# An antibody Fv against a Desulfobacteraceae response regulator domain

The starting design was an antibody Fv modelled against a response regulatory domain-containing protein from a Desulfobacteraceae bacterium. Every structure and binding effect described here was predicted by computer, and none was measured.

Target: MQDRKSGGHTKKILVVDDQRSQLKLMKQMLKKIGYMAVTVDSAEEAEYILRGEESFLMIITDLKMPWLDGLSFCKKAKIIDPNLKIFALSGFLYDFEMNELEDAGFDGIYEKPINKAQLVEMLNVGIEKSKT

Starting design: VH: DVQLQESGPSLVKPSQTLSLTCSVTGDSISIGSWSWIRKFPGNRLEYMGYVYFDGSANYNPSLKSRISITRDTSKNQYYLDLNSVTTEDTATYYCANGPFEYWGQGTLVTVSA VL: DIVLTQSPATLSVTPGNSVSLSCRASQSIKRHLHWYQQKSHESPRLLIKYADLLESGIPSRFSGSGSGTDFTLSINSVETEDFGMYFCQQTKGKIATFGGGTKLEIK

This is the structural model for those sequences.
Amino acid sequence: MQDRKSGGHTKKILVVDDQRSQLKLMKQMLKKIGYMAVTVDSAEEAEYILRGEESFLMIITDLKMPWLDGLSFCKKAKIIDPNLKIFALSGFLYDFEMNELEDAGFDGIYEKPINKAQLVEMLNVGIEKSKT
Amino acid sequence: DVQLQESGPSLVKPSQTLSLTCSVTGDSISIGSWSWIRKFPGNRLEYMGYVYFDGSANYNPSLKSRISITRDTSKNQYYLDLNSVTTEDTATYYCANGPFEYWGQGTLVTVSA
Amino acid sequence: DIVLTQSPATLSVTPGNSVSLSCRASQSIKRHLHWYQQKSHESPRLLIKYADLLESGIPSRFSGSGSGTDFTLSINSVETEDFGMYFCQQTKGKIATFGGGTKLEIK
């Protein structure tokens, strides 16, 4: 039996973005490199899922979302599980200082659009941080 | 913790512009979305709109021709302007953060000649 | 436009008894339904988010249920501090909307 914090074998990635076209793109890109995306179109749904039984290798979240934004979501998610690895993927990255994003608890920050090499780098960072 | 406080006139004449300020402490309005809501006599709540951190706004279509929501990040304040008011705009006006966890205490605005 | 219909408009209850408040949406909003309490001369207070998640600091006698179009707020063993207005709110649509409210009053 694998617990949620041991990591290693799960290939599920939670992808949070209010734009369905971005969710479809990420799902396709992750599938091509051997990962299953669980996609949600709101941070509130993501929070609900995280309070349940399902475990994830990492989370990839947008920052600009209505109602519950990605920084606030990251803070909430880290309270739910401090060992979750959470990455920002945003088209508005230059509106933020890096220390604001790190203070929210992000494990890495990437700008849209993301290419395959960057996505693989993100995944490798998440896997390495999970081995602590 | 996050606090929001509405300020502005309590009385506005018909046809004038209603202008309110929401002052935010304990959080930066440079992130997230920031809303205005009003409550009419008779307890009906109406969502008016919000401004995003990038200055873009989204409005209730019923108000779209009359409403403007703007911000000043250097003062950590955001604003409501409602043009061409009538007595039907008499309400208590609230500001709130994006997920509606924090609300201001509300300010009653009466539109009367 | 997503319309939320709350019932009953007024609910009279003796403290110690349990009650349920209904909110129905004109179309599916999945679980994007939130519940607020508003007492006289106060701002709305978030009780339940995303249909059934209890907000921090809210007593456990409050609970939410439902998805899609039919939602319920339950108060187990009503206390005197619970009297006031209760509103549901949806955030599924482009613009948030509120129900008309239920007044909970002492019997």

Residues are numbered sequentially along each chain, not by an antibody scheme.

The Fv sat over the target's Trp67 loop. Heavy-chain Tyr47, Tyr50, Pro99 and Phe100 and light-chain Thr91 and Ala96 surrounded that tryptophan. Heavy-chain CDR-H2 met the target's Lys64, while the light chain lay along the helix bearing Glu44, Glu45 and Tyr48. Each mutant was built on and compared with the baseline, the best design up to that point.

## Heavy-chain S56D and P99A

Predicted affinity increased with S56D and P99A, and this mutant became the baseline. In CDR-H2, Ser56's hydrogen bond to the target's Lys64 became a salt bridge from Asp56. In CDR-H3, Pro99 had rested against the target's Trp67, whereas Ala99 formed a backbone-to-backbone hydrogen bond with it, plausibly using the amide hydrogen that proline lacks. Heavy-chain Ser30 also gained a hydrogen bond to the target's Glu100. Either change could have supplied the benefit.

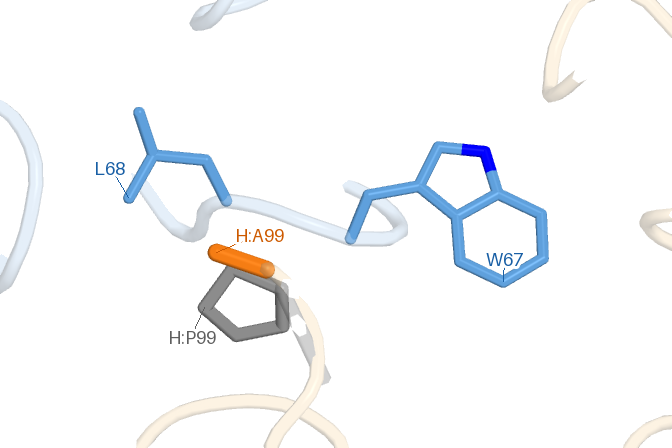
Heavy-chain P99A beside target Trp67 and Leu68, with the old side chain gray, the new one orange and target residues blue. Throughout, dashed lines are the polar contacts of just the one model drawn; the text follows the consensus of the predictions, so the two can differ.

## Light-chain H32S and T91W

The H32S and T91W mutant scored below the baseline. Position 32 in CDR-L1 only grazed the target with either residue. In CDR-L3, Trp91 still lay against the target's Trp67 but lacked Thr91's backbone hydrogen bond to it. Light-chain His34 gained contact with Trp67 while heavy-chain Tyr47 and Tyr50 lost theirs, suggesting a rearranged pocket.

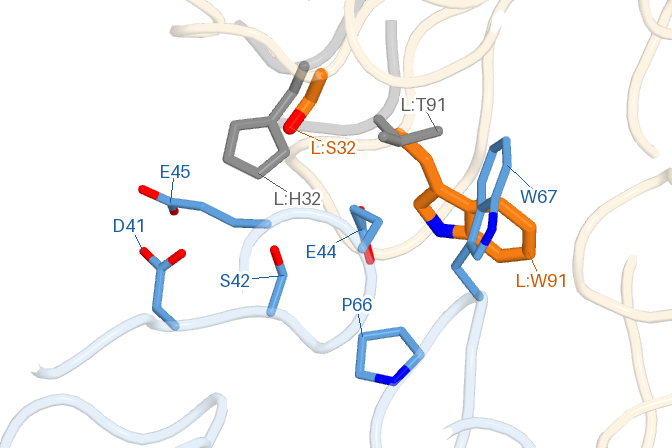
Light-chain T91W and H32S with target Asp41, Ser42, Glu44, Glu45, Pro66 and Trp67.

## Light-chain R31K

R31K left predicted affinity essentially unchanged and was not kept. Arg31 in CDR-L1 had both lain against and hydrogen-bonded to the target's Tyr48. Lysine preserved only the packing, so that bond appeared to contribute little.

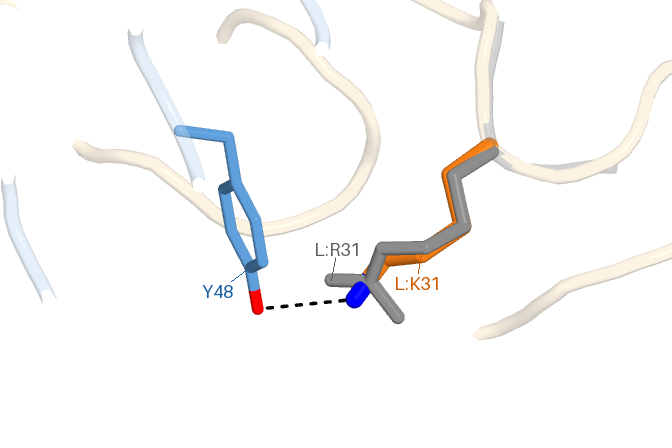
Light-chain R31K beside target Tyr48.

## Heavy-chain I31S and F100M

Together, I31S and F100M were expected to help, and both were carried forward. Ser31 in CDR-H1 touched the target's Leu71 and Phe96, as isoleucine had. Met100 in CDR-H3 took over phenylalanine's place against the target's Trp67. A flexible methionine might fit the indole ring more easily, but the unchanged contacts did not explain the gain.

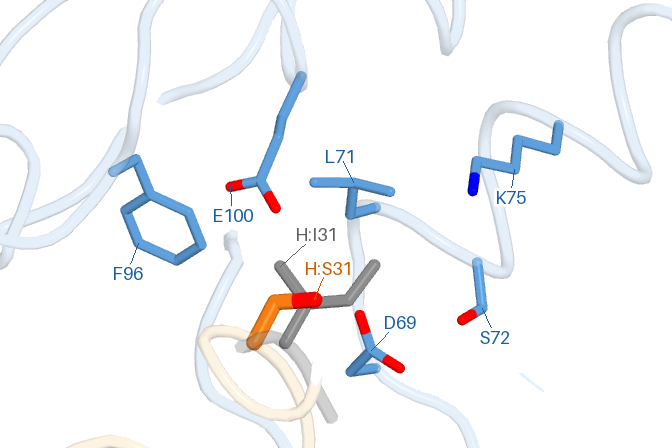
Heavy-chain I31S with target Asp69, Leu71, Ser72, Lys75, Phe96 and Glu100.

## Heavy-chain S31I and light-chain Y50R

Predicted affinity decreased sharply with S31I and Y50R. The restored heavy-chain Ile31 touched the target's Leu71 but no longer Phe96. In CDR-L2, Tyr50 had spanned the target's Glu44, Glu45 and Tyr48. Arg50 lost Tyr48 and formed no salt bridge with either glutamate, and light-chain Leu53 came away from the same helix. An aromatic ring may suit this surface better than a positive charge, although the two changes were not separated.

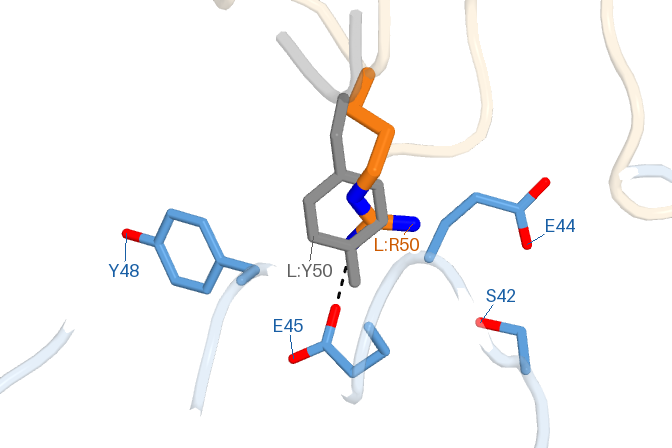
Light-chain Y50R with target Ser42, Glu44, Glu45 and Tyr48.

## Heavy-chain G98D and light-chain K30N

With G98D and K30N, the design scored far below the baseline. Heavy-chain Gly98 in CDR-H3 had just brushed the target's Trp67, and light-chain Lys30 in CDR-L1 had sat loosely by its Asp41 and Glu45. The mutant had no reliable pose, so its contacts could not be read. Crowding the Trp67 loop and removing a complementary charge were both possible causes.

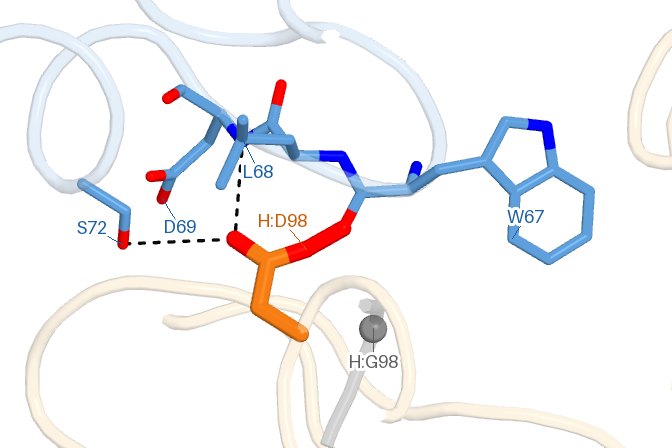
Heavy-chain G98D with target Trp67, Leu68, Asp69 and Ser72.

## Heavy-chain G98Y and light-chain L53I

G98Y with L53I was expected to hurt badly. One change put a large ring at heavy-chain position 98, and the other reshaped light-chain Leu53 in CDR-L2, which had lain on the target's Tyr48 and Arg51. Again the placement was too uncertain to interpret. Both unplaced mutants had lost Gly98, which cast suspicion on that position without proving it responsible.

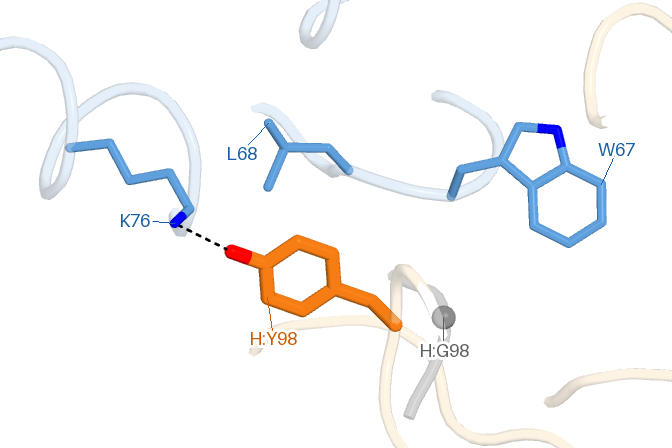
Heavy-chain G98Y with target Trp67, Leu68 and Lys76.

## Heavy-chain S28I

The S28I mutant scored about level with the baseline, which was retained. Serine and isoleucine alike hardly reached the target's Glu100 from this edge of CDR-H1, so the added hydrophobic bulk probably had little to bury against.

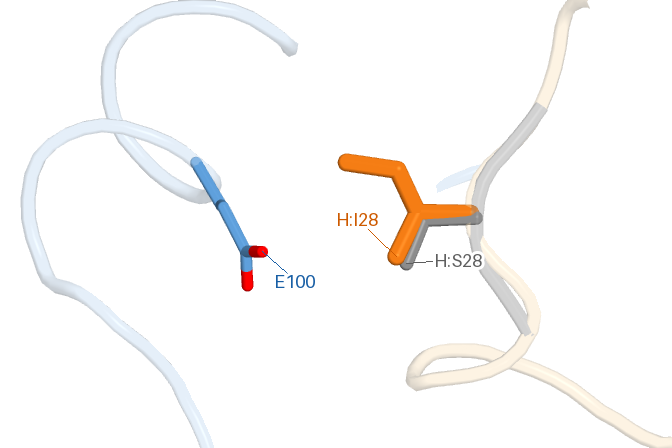
Heavy-chain S28I near target Glu100.

## Heavy-chain G98S and light-chain I95T

Combining G98S with I95T decreased predicted affinity. Heavy-chain Ser98 pressed on the target's Trp67 more than glycine had, but heavy-chain Met100 lost its contact there, as though one had displaced the other. Light-chain position 95 in CDR-L3 remained at the fringe of Trp67.

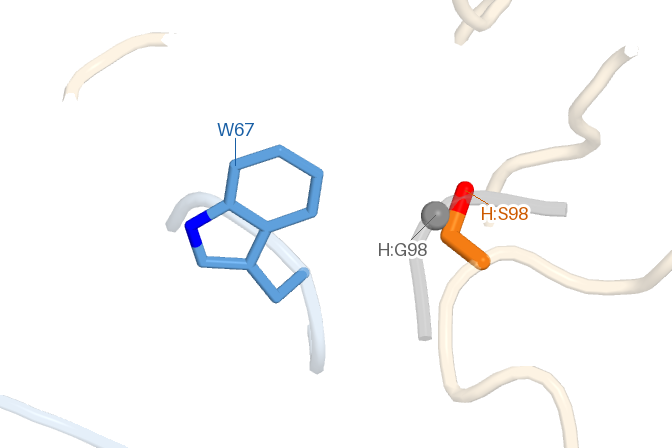
Heavy-chain G98S beside target Trp67.

## Light-chain Y50H and I95S

Y50H and I95S were expected to hurt. His50 kept tyrosine's contacts with the target's Glu44 and Tyr48 and added a hydrogen bond to the Glu44 backbone, but lost Glu45. Ser95, like isoleucine, scarcely met the target's Trp67. Light-chain Lys30 gained a salt bridge to the target's Asp41. The new polar contacts may not have repaid the smaller ring's reduced coverage, though I95S could also have contributed.

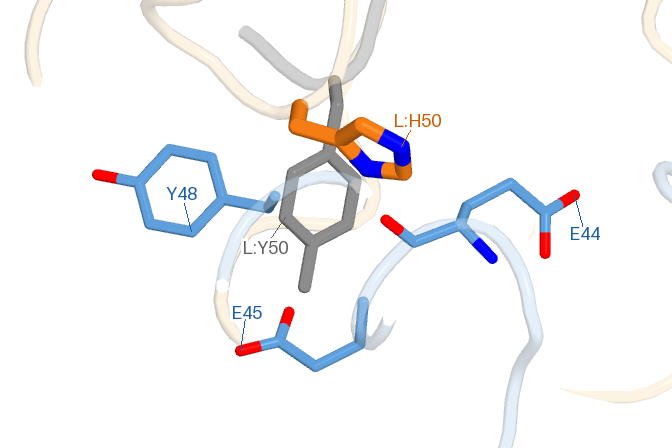
Light-chain Y50H with target Glu44, Glu45 and Tyr48.

## Light-chain T91W

On its own, T91W scored below the baseline. This time Trp91 preserved threonine's packing and backbone hydrogen bond with the target's Trp67, and also reached Ser42 and Glu44. Light-chain Leu53, however, lost the target's Tyr48. In both Trp91 mutants other residues gave up contacts, suggesting that the ring was too bulky.

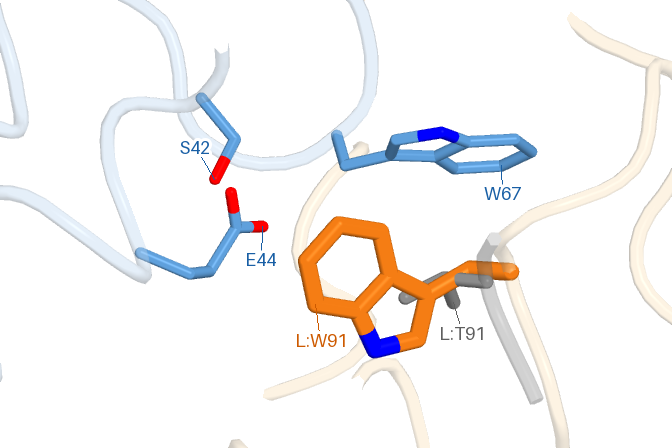
Light-chain T91W with target Ser42, Glu44 and Trp67.

## Heavy-chain Y50K

Y50K greatly increased predicted affinity and gave a new baseline. Tyr50 in CDR-H2 had leaned on the target's Trp67. Lys50 instead lay against Pro66 and hydrogen-bonded to the backbone of Pro66 and Trp67. Its slender chain and terminal amine probably suited the loop's carbonyl oxygens better than a rigid ring did. Heavy-chain Ser31 also gained hydrogen bonds to the target's Lys75, which may have helped offset small losses at heavy-chain Tyr52 and Phe53.

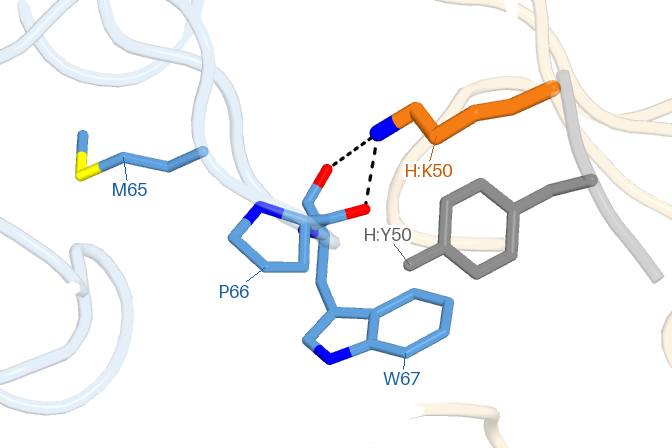
Heavy-chain Y50K with target Met65, Pro66 and Trp67.

## Heavy-chain S31A and D54E

The mutant carrying S31A and D54E scored far below the baseline. Ala31 touched the target's Leu71 but lost serine's hydrogen bonds to Lys75. Glu54 in CDR-H2 kept the salt bridge to the target's Lys64, yet gave up aspartate's packing on Leu93 and Tyr94 and its hydrogen bonds to the backbone of Tyr94 and Asp95. Heavy-chain Ser33 also lost its bonds to the target's Asp69. Side-chain length may have mattered at position 54, but either change could have driven the drop.

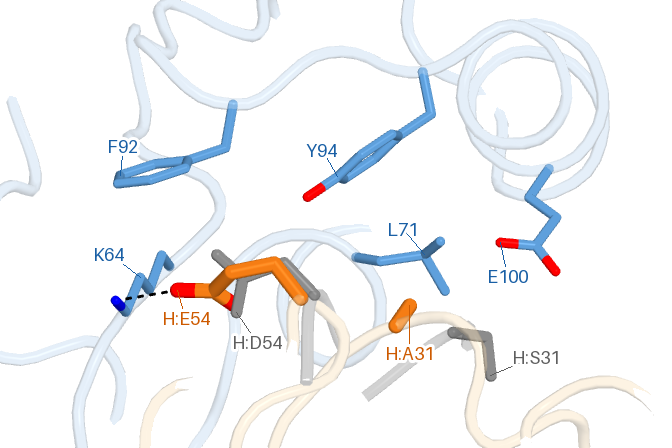
Heavy-chain D54E and S31A with target Lys64, Leu71, Phe92, Tyr94 and Glu100, the old binder laid onto the new pose.

## Heavy-chain G98S

Predicted affinity decreased with G98S alone. Where glycine had made little contact, Ser98 hydrogen-bonded to the target's Asp69 and the Trp67 backbone. Meanwhile heavy-chain Lys50 lost its packing on the target's Pro66, and heavy-chain Ala99 lost Leu68. Every mutant replacing Gly98 had scored lower, suggesting that CDR-H3 needed glycine's small size or backbone freedom.

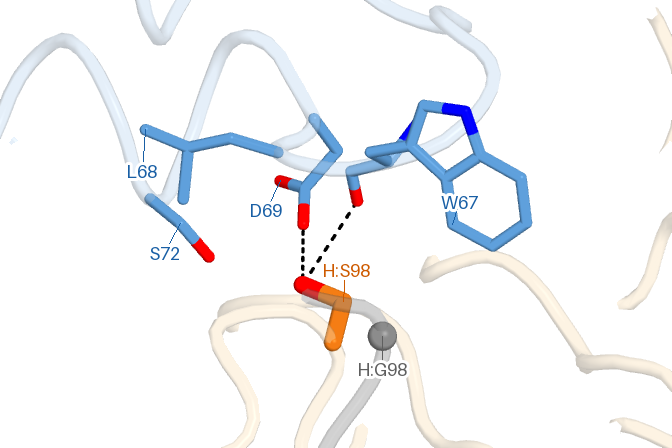
Heavy-chain G98S with target Trp67, Leu68, Asp69 and Ser72.

## Heavy-chain D56S and light-chain R31K

D56S with R31K was expected to hurt substantially. Heavy-chain Ser56 reduced the salt bridge with the target's Lys64 to a hydrogen bond and lost Tyr94, and neighboring Asp54 shed contacts with Lys64, Leu93 and Tyr94. Light-chain Lys31 kept a hydrogen bond to the target's Tyr48 but no longer lay against it. Because R31K had been neutral on an earlier baseline, D56S was the likelier cause.

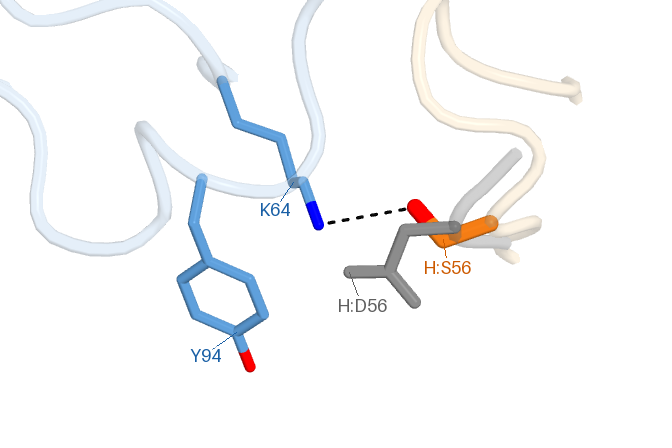
Heavy-chain D56S with target Lys64 and Tyr94.

## The best design

The best design was the Y50K mutant, carrying heavy-chain I31S, Y50K, S56D, P99A and F100M with the original light chain. It scored far above the starting design, and its interface was predicted with confidence.

Final design: VH: DVQLQESGPSLVKPSQTLSLTCSVTGDSISSGSWSWIRKFPGNRLEYMGKVYFDGDANYNPSLKSRISITRDTSKNQYYLDLNSVTTEDTATYYCANGAMEYWGQGTLVTVSA VL: DIVLTQSPATLSVTPGNSVSLSCRASQSIKRHLHWYQQKSHESPRLLIKYADLLESGIPSRFSGSGSGTDFTLSINSVETEDFGMYFCQQTKGKIATFGGGTKLEIK

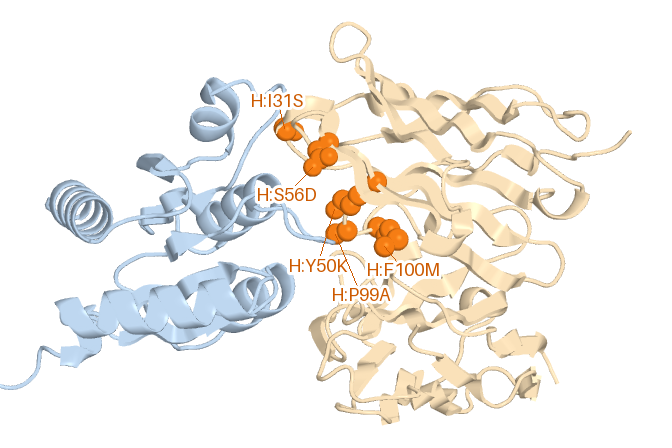
The final complex, with the target pale blue, the binder pale orange and side chains that differ from the start as orange spheres.

## What the predictions favored

At the target's Trp67 loop, the predictions favored enclosing the ring while hydrogen-bonding to the backbone. Heavy-chain Tyr47 and Met100 and light-chain Thr91 and Ala96 supplied the packing, while heavy-chain Lys50 and Ala99 bonded to the loop's backbone. Lys50 was the only improvement traced to a single change.

Around the target's Lys64 and Tyr94, they favored short acidic side chains at heavy-chain 54 and 56, beside aromatic Tyr52 and Phe53. Small hydroxyl residues at heavy-chain 31 and 33 served the target's Lys75 and Asp69. On the Glu44 to Tyr48 helix, light-chain Tyr50 fared better than arginine or histidine, although those changes were tested only in pairs.

The predictions argued against any side chain at heavy-chain 98 and against tryptophan at light-chain 91. At both positions, new contacts came with losses among other residues and with lower predicted affinity.